Engineer: The target is elongation factor P.

Target sequence: MTRVFGTLCLAALAAAAPALADPGGRIDTLDRGEYTCERPGDATTSRGVPAPDQNFKVVNASAYVSNGKRGKYLRLGDQVTMTSGPLKPNRYEMKNGRYLRQLGPDGQPNGLRCVRER

Starting minibinder sequence: SNQQLLDALLNETVMTPEEIRDVKETMQQMIREGKLSGSQIRQLRRYLRKKKRELAAALAALAQ

Folding the sequences together gives this model.
Amino acid sequence: MTRVFGTLCLAALAAAAPALADPGGRIDTLDRGEYTCERPGDATTSRGVPAPDQNFKVVNASAYVSNGKRGKYLRLGDQVTMTSGPLKPNRYEMKNGRYLRQLGPDGQPNGLRCVRER
Amino acid sequence: SNQQLLDALLNETVMTPEEIRDVKETMQQMIREGKLSGSQIRQLRRYLRKKKRELAAALAALAQ
């Protein structure tokens, strides 16, 4: 008698789950709005040092404006890349729907953070 | 017509040929860095085909 329960369940689960996942995330969009950017401030203040040259407004599913100039962005899961325009080639990690940390060339946060207000 | 094309490109998610090239170059750089899965590469290639089709459709509409 074949032990259908044990063999089938184990083989099916092991073969399917990890190889078919999209671990790096899928193409998605940013919420529209204005993202205000800061560098870290003094340890005694909750406000960062403003970086207005890094501010941007997401205007649709693929476009942003920074300081009057348009560009395109690409969101892949929690990773956001400015693919064209004045902020090219900035990369960010999204921590939640309103909060982005800029990534340096090593893929680690570099201290710059941007927050969508409202 | 050049103004109409410009308006369509500025108002929508339609990408210029240069912007499509920029996405392709970004993808190639991420591949070199080992940061994309095979699934993500397929998604990005499909995304680029979609953007090329959208651009072609916009240009065809403006020619009419």

Analyst: All the structures and shifts in binding discussed here are computed predictions, not measurements.

Engineer: The first candidate makes the changes E19D and T26S in the binder. How does it fare?

Analyst: It is predicted to bind far worse than the start. Originally, binder Glu19 rests against target Lys72, and binder Thr26 against target Thr81 and Thr83. Both replacements are smaller and may fall short of these partners, but the candidate has no reliable modelled placement to confirm that.

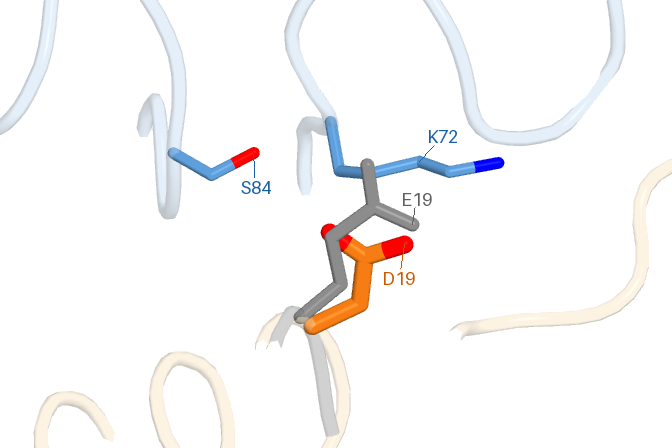
E19D is shown near target Lys72 and Ser84, with the old side chain gray, the new one orange and target residues blue. Each close-up shows one of several predicted models, with close polar atoms joined by dashes; the text follows the consensus of the predictions, so the two can differ.

Engineer: What about M15A with V23W?

Analyst: That pair is predicted to weaken binding sharply. Met15, in a binder loop, lies against target Lys72, which alanine hardly reaches. On the second helix, tryptophan meets target Thr83 just as valine does. Either the lost loop contact or the added bulk could be responsible.

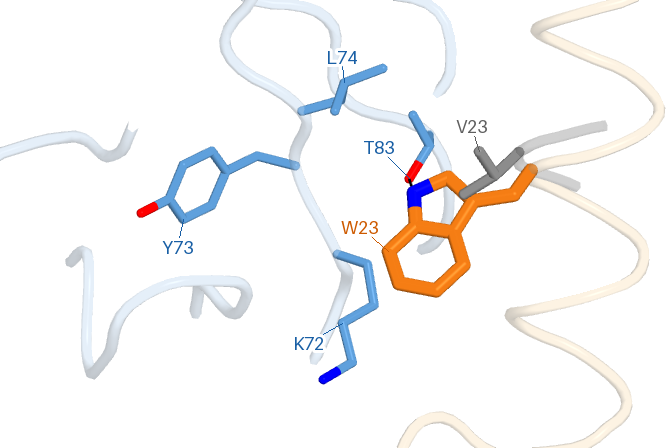
V23W appears with target Lys72, Tyr73, Leu74 and Thr83.

Engineer: And T13G, M15W, E33R and L36P together?

Analyst: They are predicted to be very damaging, leaving no dependable bound arrangement. Binder Glu33 forms a salt bridge with target Arg91, so arginine there could turn attraction into repulsion. The other three changes all alter loops, and any of them might contribute.

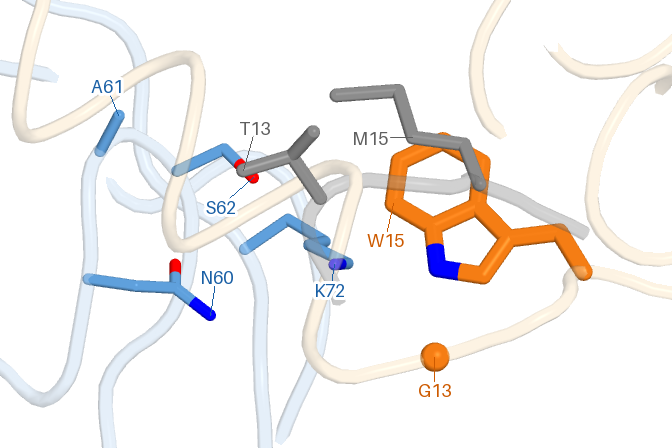
M15W and T13G are overlaid on the earlier pose beside target Asn60, Ser62 and Lys72.

Engineer: What do M15F and S39R do?

Analyst: They are predicted to strengthen binding, making this the best design so far. Binder Phe15 covers target Ser62 as well as Lys72. On the third helix, Arg39 replaces serine's hydrogen bond to the target's Asp22 with packing and a salt bridge. Binder Glu19 also gains a salt bridge to target Lys72. Both the broad ring and the charge pairing plausibly help, though their effects cannot be separated.

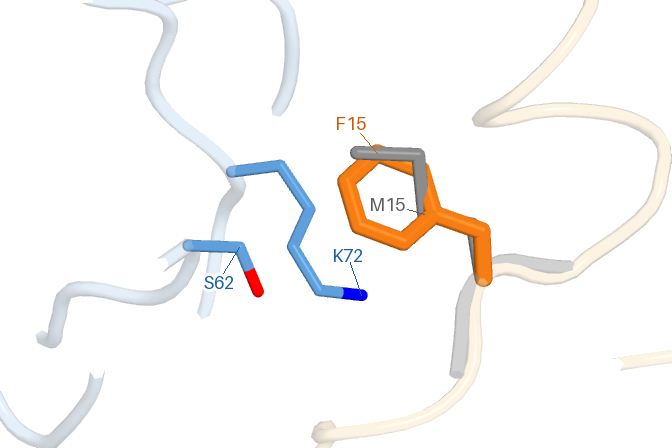
M15F is shown with target Ser62 and Lys72.

Engineer: With those carried forward, what comes of D7Q and L10F?

Analyst: They are predicted to be tolerated, with binding about level, and are not kept. On the binder's first helix, position 7 has no lasting target contact either way, and Phe10 loses leucine's faint touch on target Arg70. Binder Glu12 gains a backbone hydrogen bond to target Asn60, without evident net benefit.

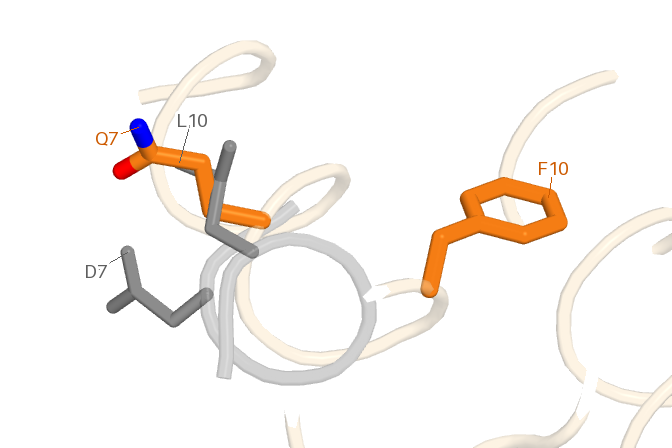
L10F and D7Q are shown with the old binder overlaid on the new pose and no target residue near enough to draw.

Engineer: How about E25A and E33I on the second helix?

Analyst: The result is a large predicted loss. Binder position 25 has no steady partner on the target before or after, whereas Ile33 gives up the salt bridge to target Arg91. That is the visible suspect, though an effect of E25A on the binder itself cannot be excluded.

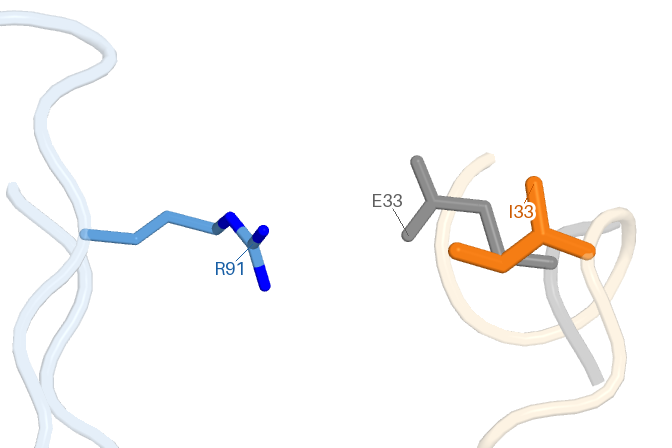
E33I appears beside target Arg91.

Engineer: What happens with N2Q and L6N?

Analyst: Predicted binding is essentially unchanged, so the best design so far stands. Neither of these first-helix positions holds a contact with the target in either form, which probably explains the indifference.

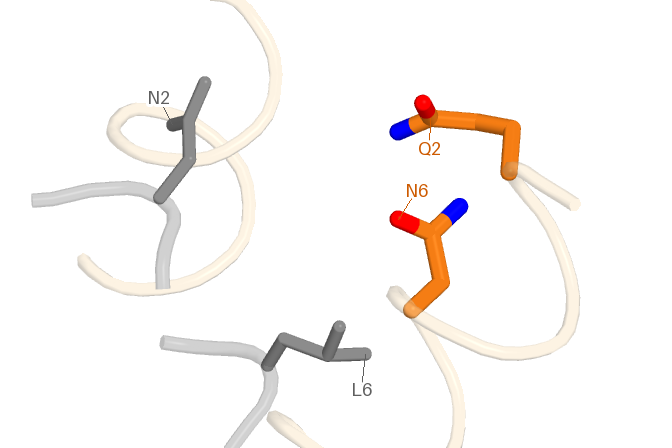
N2Q and L6N are shown with the old binder superimposed on the new pose and no target residue within drawing range.

Engineer: Suppose the changes are L10Q, E12Q, L36V and L44W.

Analyst: That candidate is predicted to bind much worse. Binder Leu44 nestles against the hydrophobic target residues Ile27 and Leu74, while tryptophan only grazes them, suggesting a poor fit. Binder Gln12 exchanges a salt bridge with target Arg70 for hydrogen bonds and extra packing, and positions 10 and 36 lose marginal contacts. Elsewhere, binder Thr26 leaves target Thr81 and binder Glu33 loses its bridge to target Arg91, so there are several possible causes.

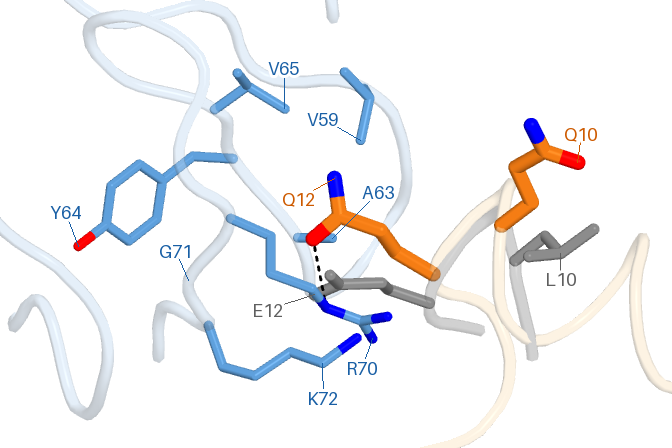
E12Q and L10Q are shown among target Val59, Ala63, Arg70 and Lys72.

Engineer: What is the effect of E19K with L44E?

Analyst: They are predicted to diminish binding greatly, and no trustworthy pose emerges. The old contacts suggest two mismatches: binder Lys19 would face target Lys72 with the same charge, and binder Glu44 would bring a charge against nonpolar target Ile27 and Leu74.

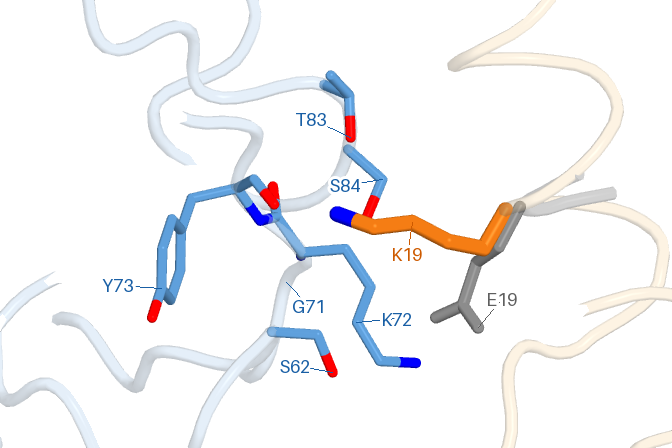
E19K is overlaid on the earlier pose near target Lys72, Thr83 and Ser84.

Engineer: And two methionines, E12M and Q43M?

Analyst: They are predicted to weaken binding. Binder Met12 gains packing against target Val59 and Val65 but cannot keep the salt bridge to Arg70. Binder Met43 still lies along target Arg26 and Ile27, yet lacks the amide that hydrogen bonds to the Ile27 backbone. Binder Glu19 also switches its bridge from target Lys72 to Arg70. The new contacts apparently fail to repay the polar ones lost.

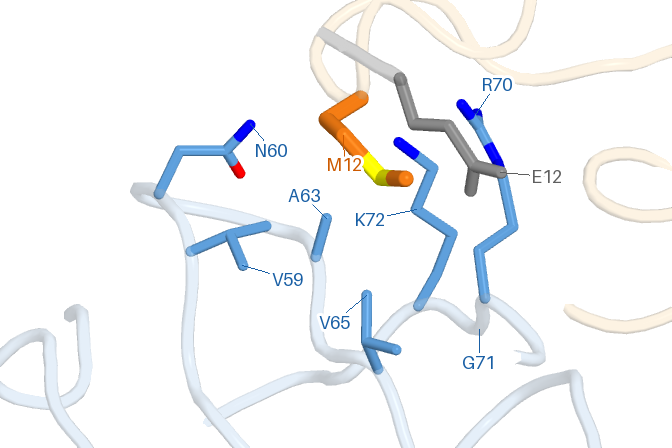
E12M appears with target Val59, Asn60, Val65 and Arg70.

Engineer: How does a candidate with V14D, V23D, E25W and Y47F compare?

Analyst: It shows a large predicted loss, and the binder shifts on the target. Binder Phe47 keeps target Ile27 but trades Leu74 for Thr29. Binder Asp23 gains a salt bridge to target Lys72, while Asp14 stays peripheral and Trp25 finds no steady partner. Taking a carboxylate out of water at position 23 may cost more than the bridge returns, but the shift obscures the cause.

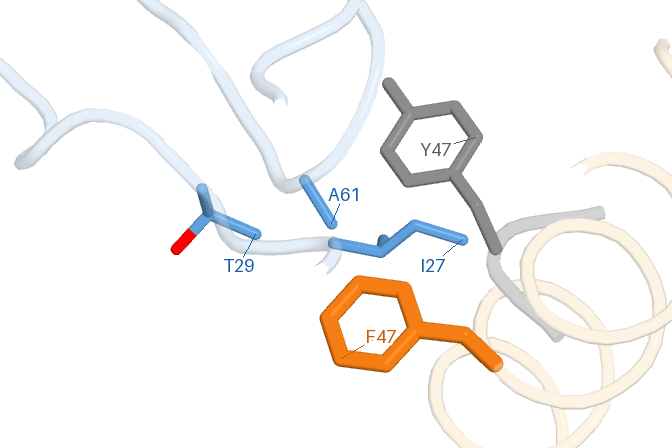
Y47F is shown near target Ile27, Thr29 and Ala61, with the old binder overlaid on the new pose.

Engineer: What about T26P and Q43Y?

Analyst: They are predicted to be severely damaging, and the binder cannot be placed with confidence. Proline lacks the backbone hydrogen a helix needs, so it may distort the second helix where it meets target Thr81 and Thr83. Tyrosine may also be unable to reproduce binder Gln43's bond to the target's Ile27 backbone.

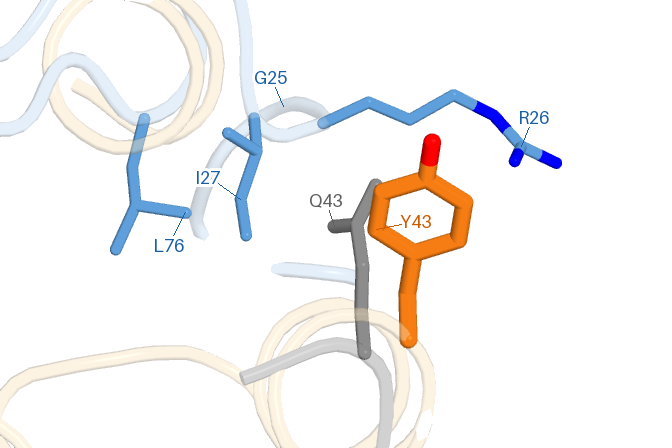
Q43Y is overlaid on the earlier pose beside target Gly25, Arg26, Ile27 and Leu76.

Engineer: Where do the loop changes F15Q and K35E lead?

Analyst: To a steep predicted loss, with no reliable complex to inspect. K35E looks sensible on charge alone, since binder Lys35 sits near target Arg91. However, F15Q removes the ring that covers target Ser62 and Lys72. Together with the M15A candidate, this hints that position 15 needs a sizeable nonpolar group.

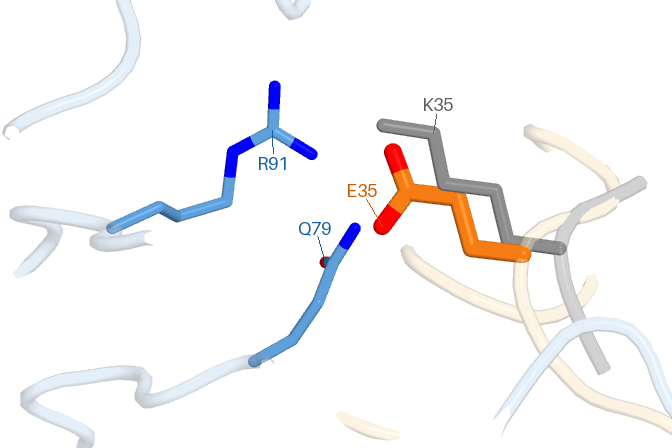
K35E is superimposed on the earlier pose near target Gln79 and Arg91.

Engineer: What if L10F is paired with Y47F?

Analyst: Binding is predicted to be far weaker. Binder Phe10 leans on target Arg70, but Phe47 retains only Ile27 of tyrosine's target partners, losing Leu74. The salt bridges from binder Glu19 and Arg39 disappear too. Since L10F is tolerated alongside D7Q, suspicion falls on the missing tyrosine hydroxyl, although no modelled hydrogen bond to the target explains its importance.

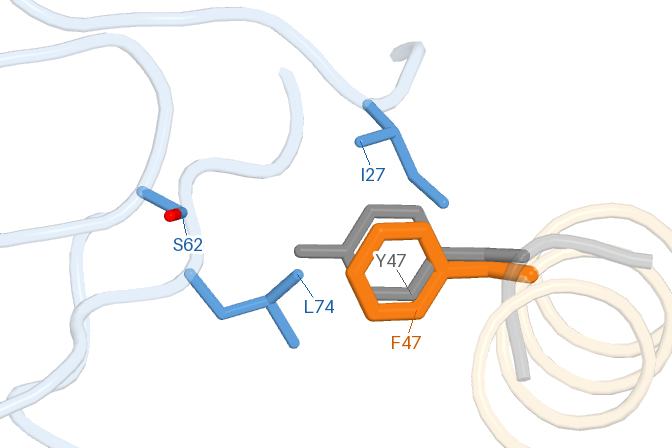
Y47F appears with target Ile27, Ser62 and Leu74.

Engineer: And E19P, R39P, L44K and Y47R?

Analyst: This set is predicted to be highly damaging, and it yields no credible placement. The prolines remove salt bridges to target Lys72 and Asp22 and may disturb two helices. The other changes would put positive charges against the target's hydrophobic Ile27 and Leu74.

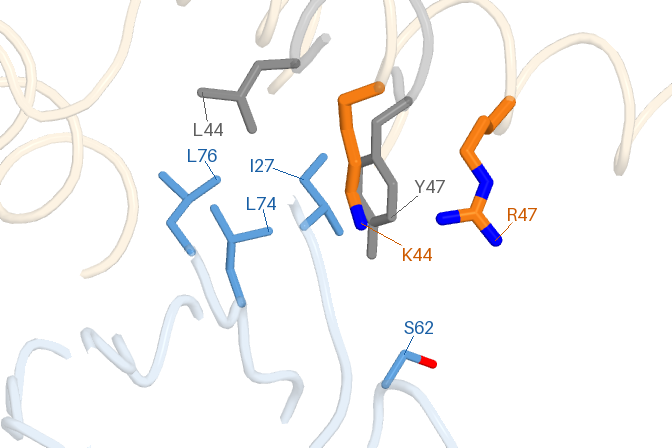
L44K and Y47R are overlaid on the earlier pose by target Ile27, Leu74 and Leu76.

Engineer: How do D7Q, T13G, V23L and K35R fare?

Analyst: They are predicted to boost binding, and all four enter the best design so far. Where threonine only brushes the target, binder Gly13 makes a backbone hydrogen bond to target Lys72, and neighbouring Val14 gains one to target Arg70. Glycine's flexibility may let the loop settle. Binder Arg35 lies against target Arg91 despite their like charges, Leu23 makes only light contact, and Gln7 has no steady partner. Binder Thr26 leaves target Thr81 and binder Glu33 loses its salt bridge, so those contacts seem dispensable here. No single change can take the credit.

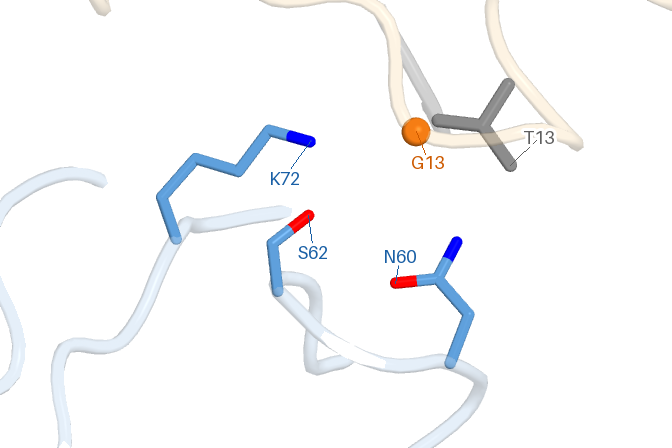
T13G is shown beside target Asn60, Ser62 and Lys72.

Engineer: From that design, what do D22Q, L23H, R35A and L44W give?

Analyst: A large predicted loss. Binder Gln22 forfeits aspartate's salt bridge to target Lys88, and Ala35 scarcely reaches target Arg91. Binder Trp44 leaves target Ile27 and meets Thr83, to which binder His23 adds a hydrogen bond. The backbone bonds from binder Gly13 and Val14 vanish, as does Gln40's bond to target Gly25. Both candidates with Trp44 loosen its hold on target Ile27, suggesting the ring is too bulky.

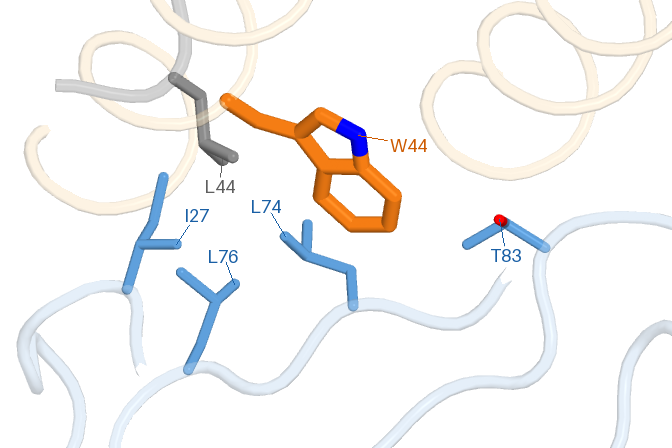
L44W appears among target Ile27, Leu74, Leu76 and Thr83.

Engineer: What about L10F with N11D?

Analyst: The pair is predicted to be advantageous and joins the best design so far. Binder Leu10 offers a backbone hydrogen bond to target Arg70, whereas Phe10 settles among target Val59, Ala63, Val65, Arg70 and Lys72, with its backbone bonded to Asn60. Binder Asp11 gives up asparagine's backbone bond to that same residue. Binder Gln7 now bonds to target Arg70 and binder Val14 switches to target Lys72, while the Gly13 bond and Glu19's salt bridge are lost from the binder.

Small hydrophobic residues and the long carbon stems of arginine and lysine suit an aromatic ring. Yet L10F brings no predicted gain in earlier candidates, so this fit may depend on N11D or on the changes kept since then.

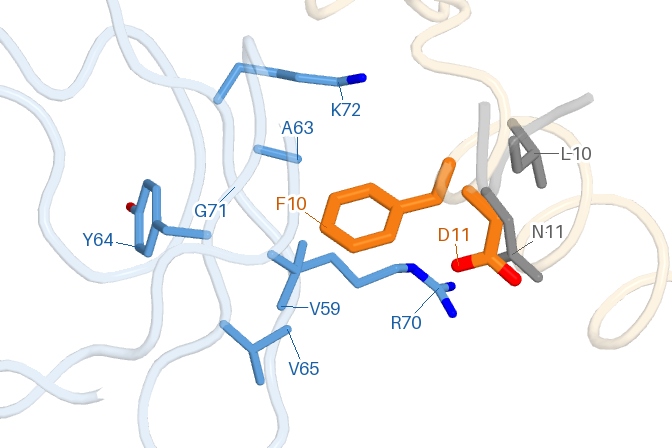
L10F and N11D are shown with target Val59, Ala63, Val65, Arg70 and Lys72.

Engineer: What follows from D22Q and R35W?

Analyst: They are predicted to be tolerated, with no real difference, and are not carried forward. Binder Gln22 stays against target Ser84 but loses the bridge to Lys88. Binder Trp35 rests on target Leu76 instead of facing positive Arg91. Elsewhere, the binder gains contacts with target Ser62, Thr81 and Ser84, while its Leu44 slips off target Leu74. These gains and losses may cancel.

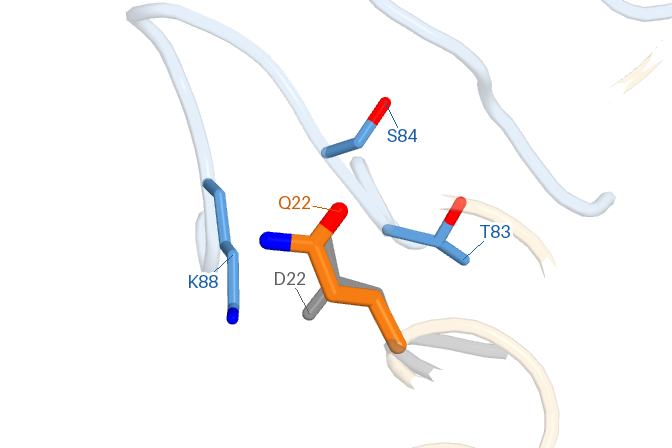
D22Q appears near target Thr83, Ser84 and Lys88.

Engineer: Which design is best overall?

Analyst: The one carrying D7Q, L10F, N11D, T13G, M15F, V23L, K35R and S39R. It is predicted to bind far better than the start, with a confidently modelled interface.

Final sequence: SNQQLLQALFDEGVFTPEEIRDLKETMQQMIREGRLSGRQIRQLRRYLRKKKRELAAALAALAQ

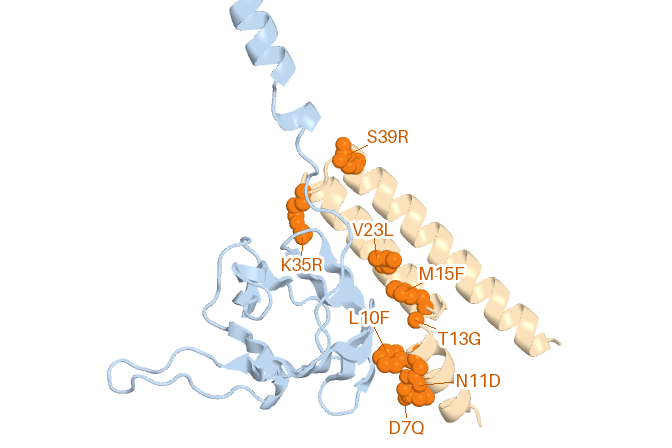
The whole final complex shows the target in pale blue and the binder in pale orange, with side chains that differ from the start as orange spheres.

Engineer: So what does this target want from a binder?

Analyst: The predictions favor covering two hydrophobic areas, although the grouped changes make each residue's role an inference. Binder Phe10 occupies the patch around target Val59, Ala63 and Val65, with binder Phe15 nearby on target Ser62 and Lys72 and a flexible loop between them offering backbone hydrogen bonds. Binder Leu44 and Tyr47 together cover the area around target Ile27, Leu74 and Leu76.

Around these, they favor polar side chains: binder Gln40 and Gln43 bonding to the target backbone at Gly25 and Ile27, Gln7 reaching target Arg70, Glu19 against target Lys72, and Thr26 against target Thr83. Individual salt bridges look more negotiable. Binder Asp22 pairs with target Lys88 but can be replaced alongside R35W, and binder Arg39 ends up near target Arg26 without its earlier bridge.

The predictions argue against prolines in the contacting helices, charges or tryptophan at binder position 44, a small or polar residue at 15, and replacing Tyr47, even with phenylalanine.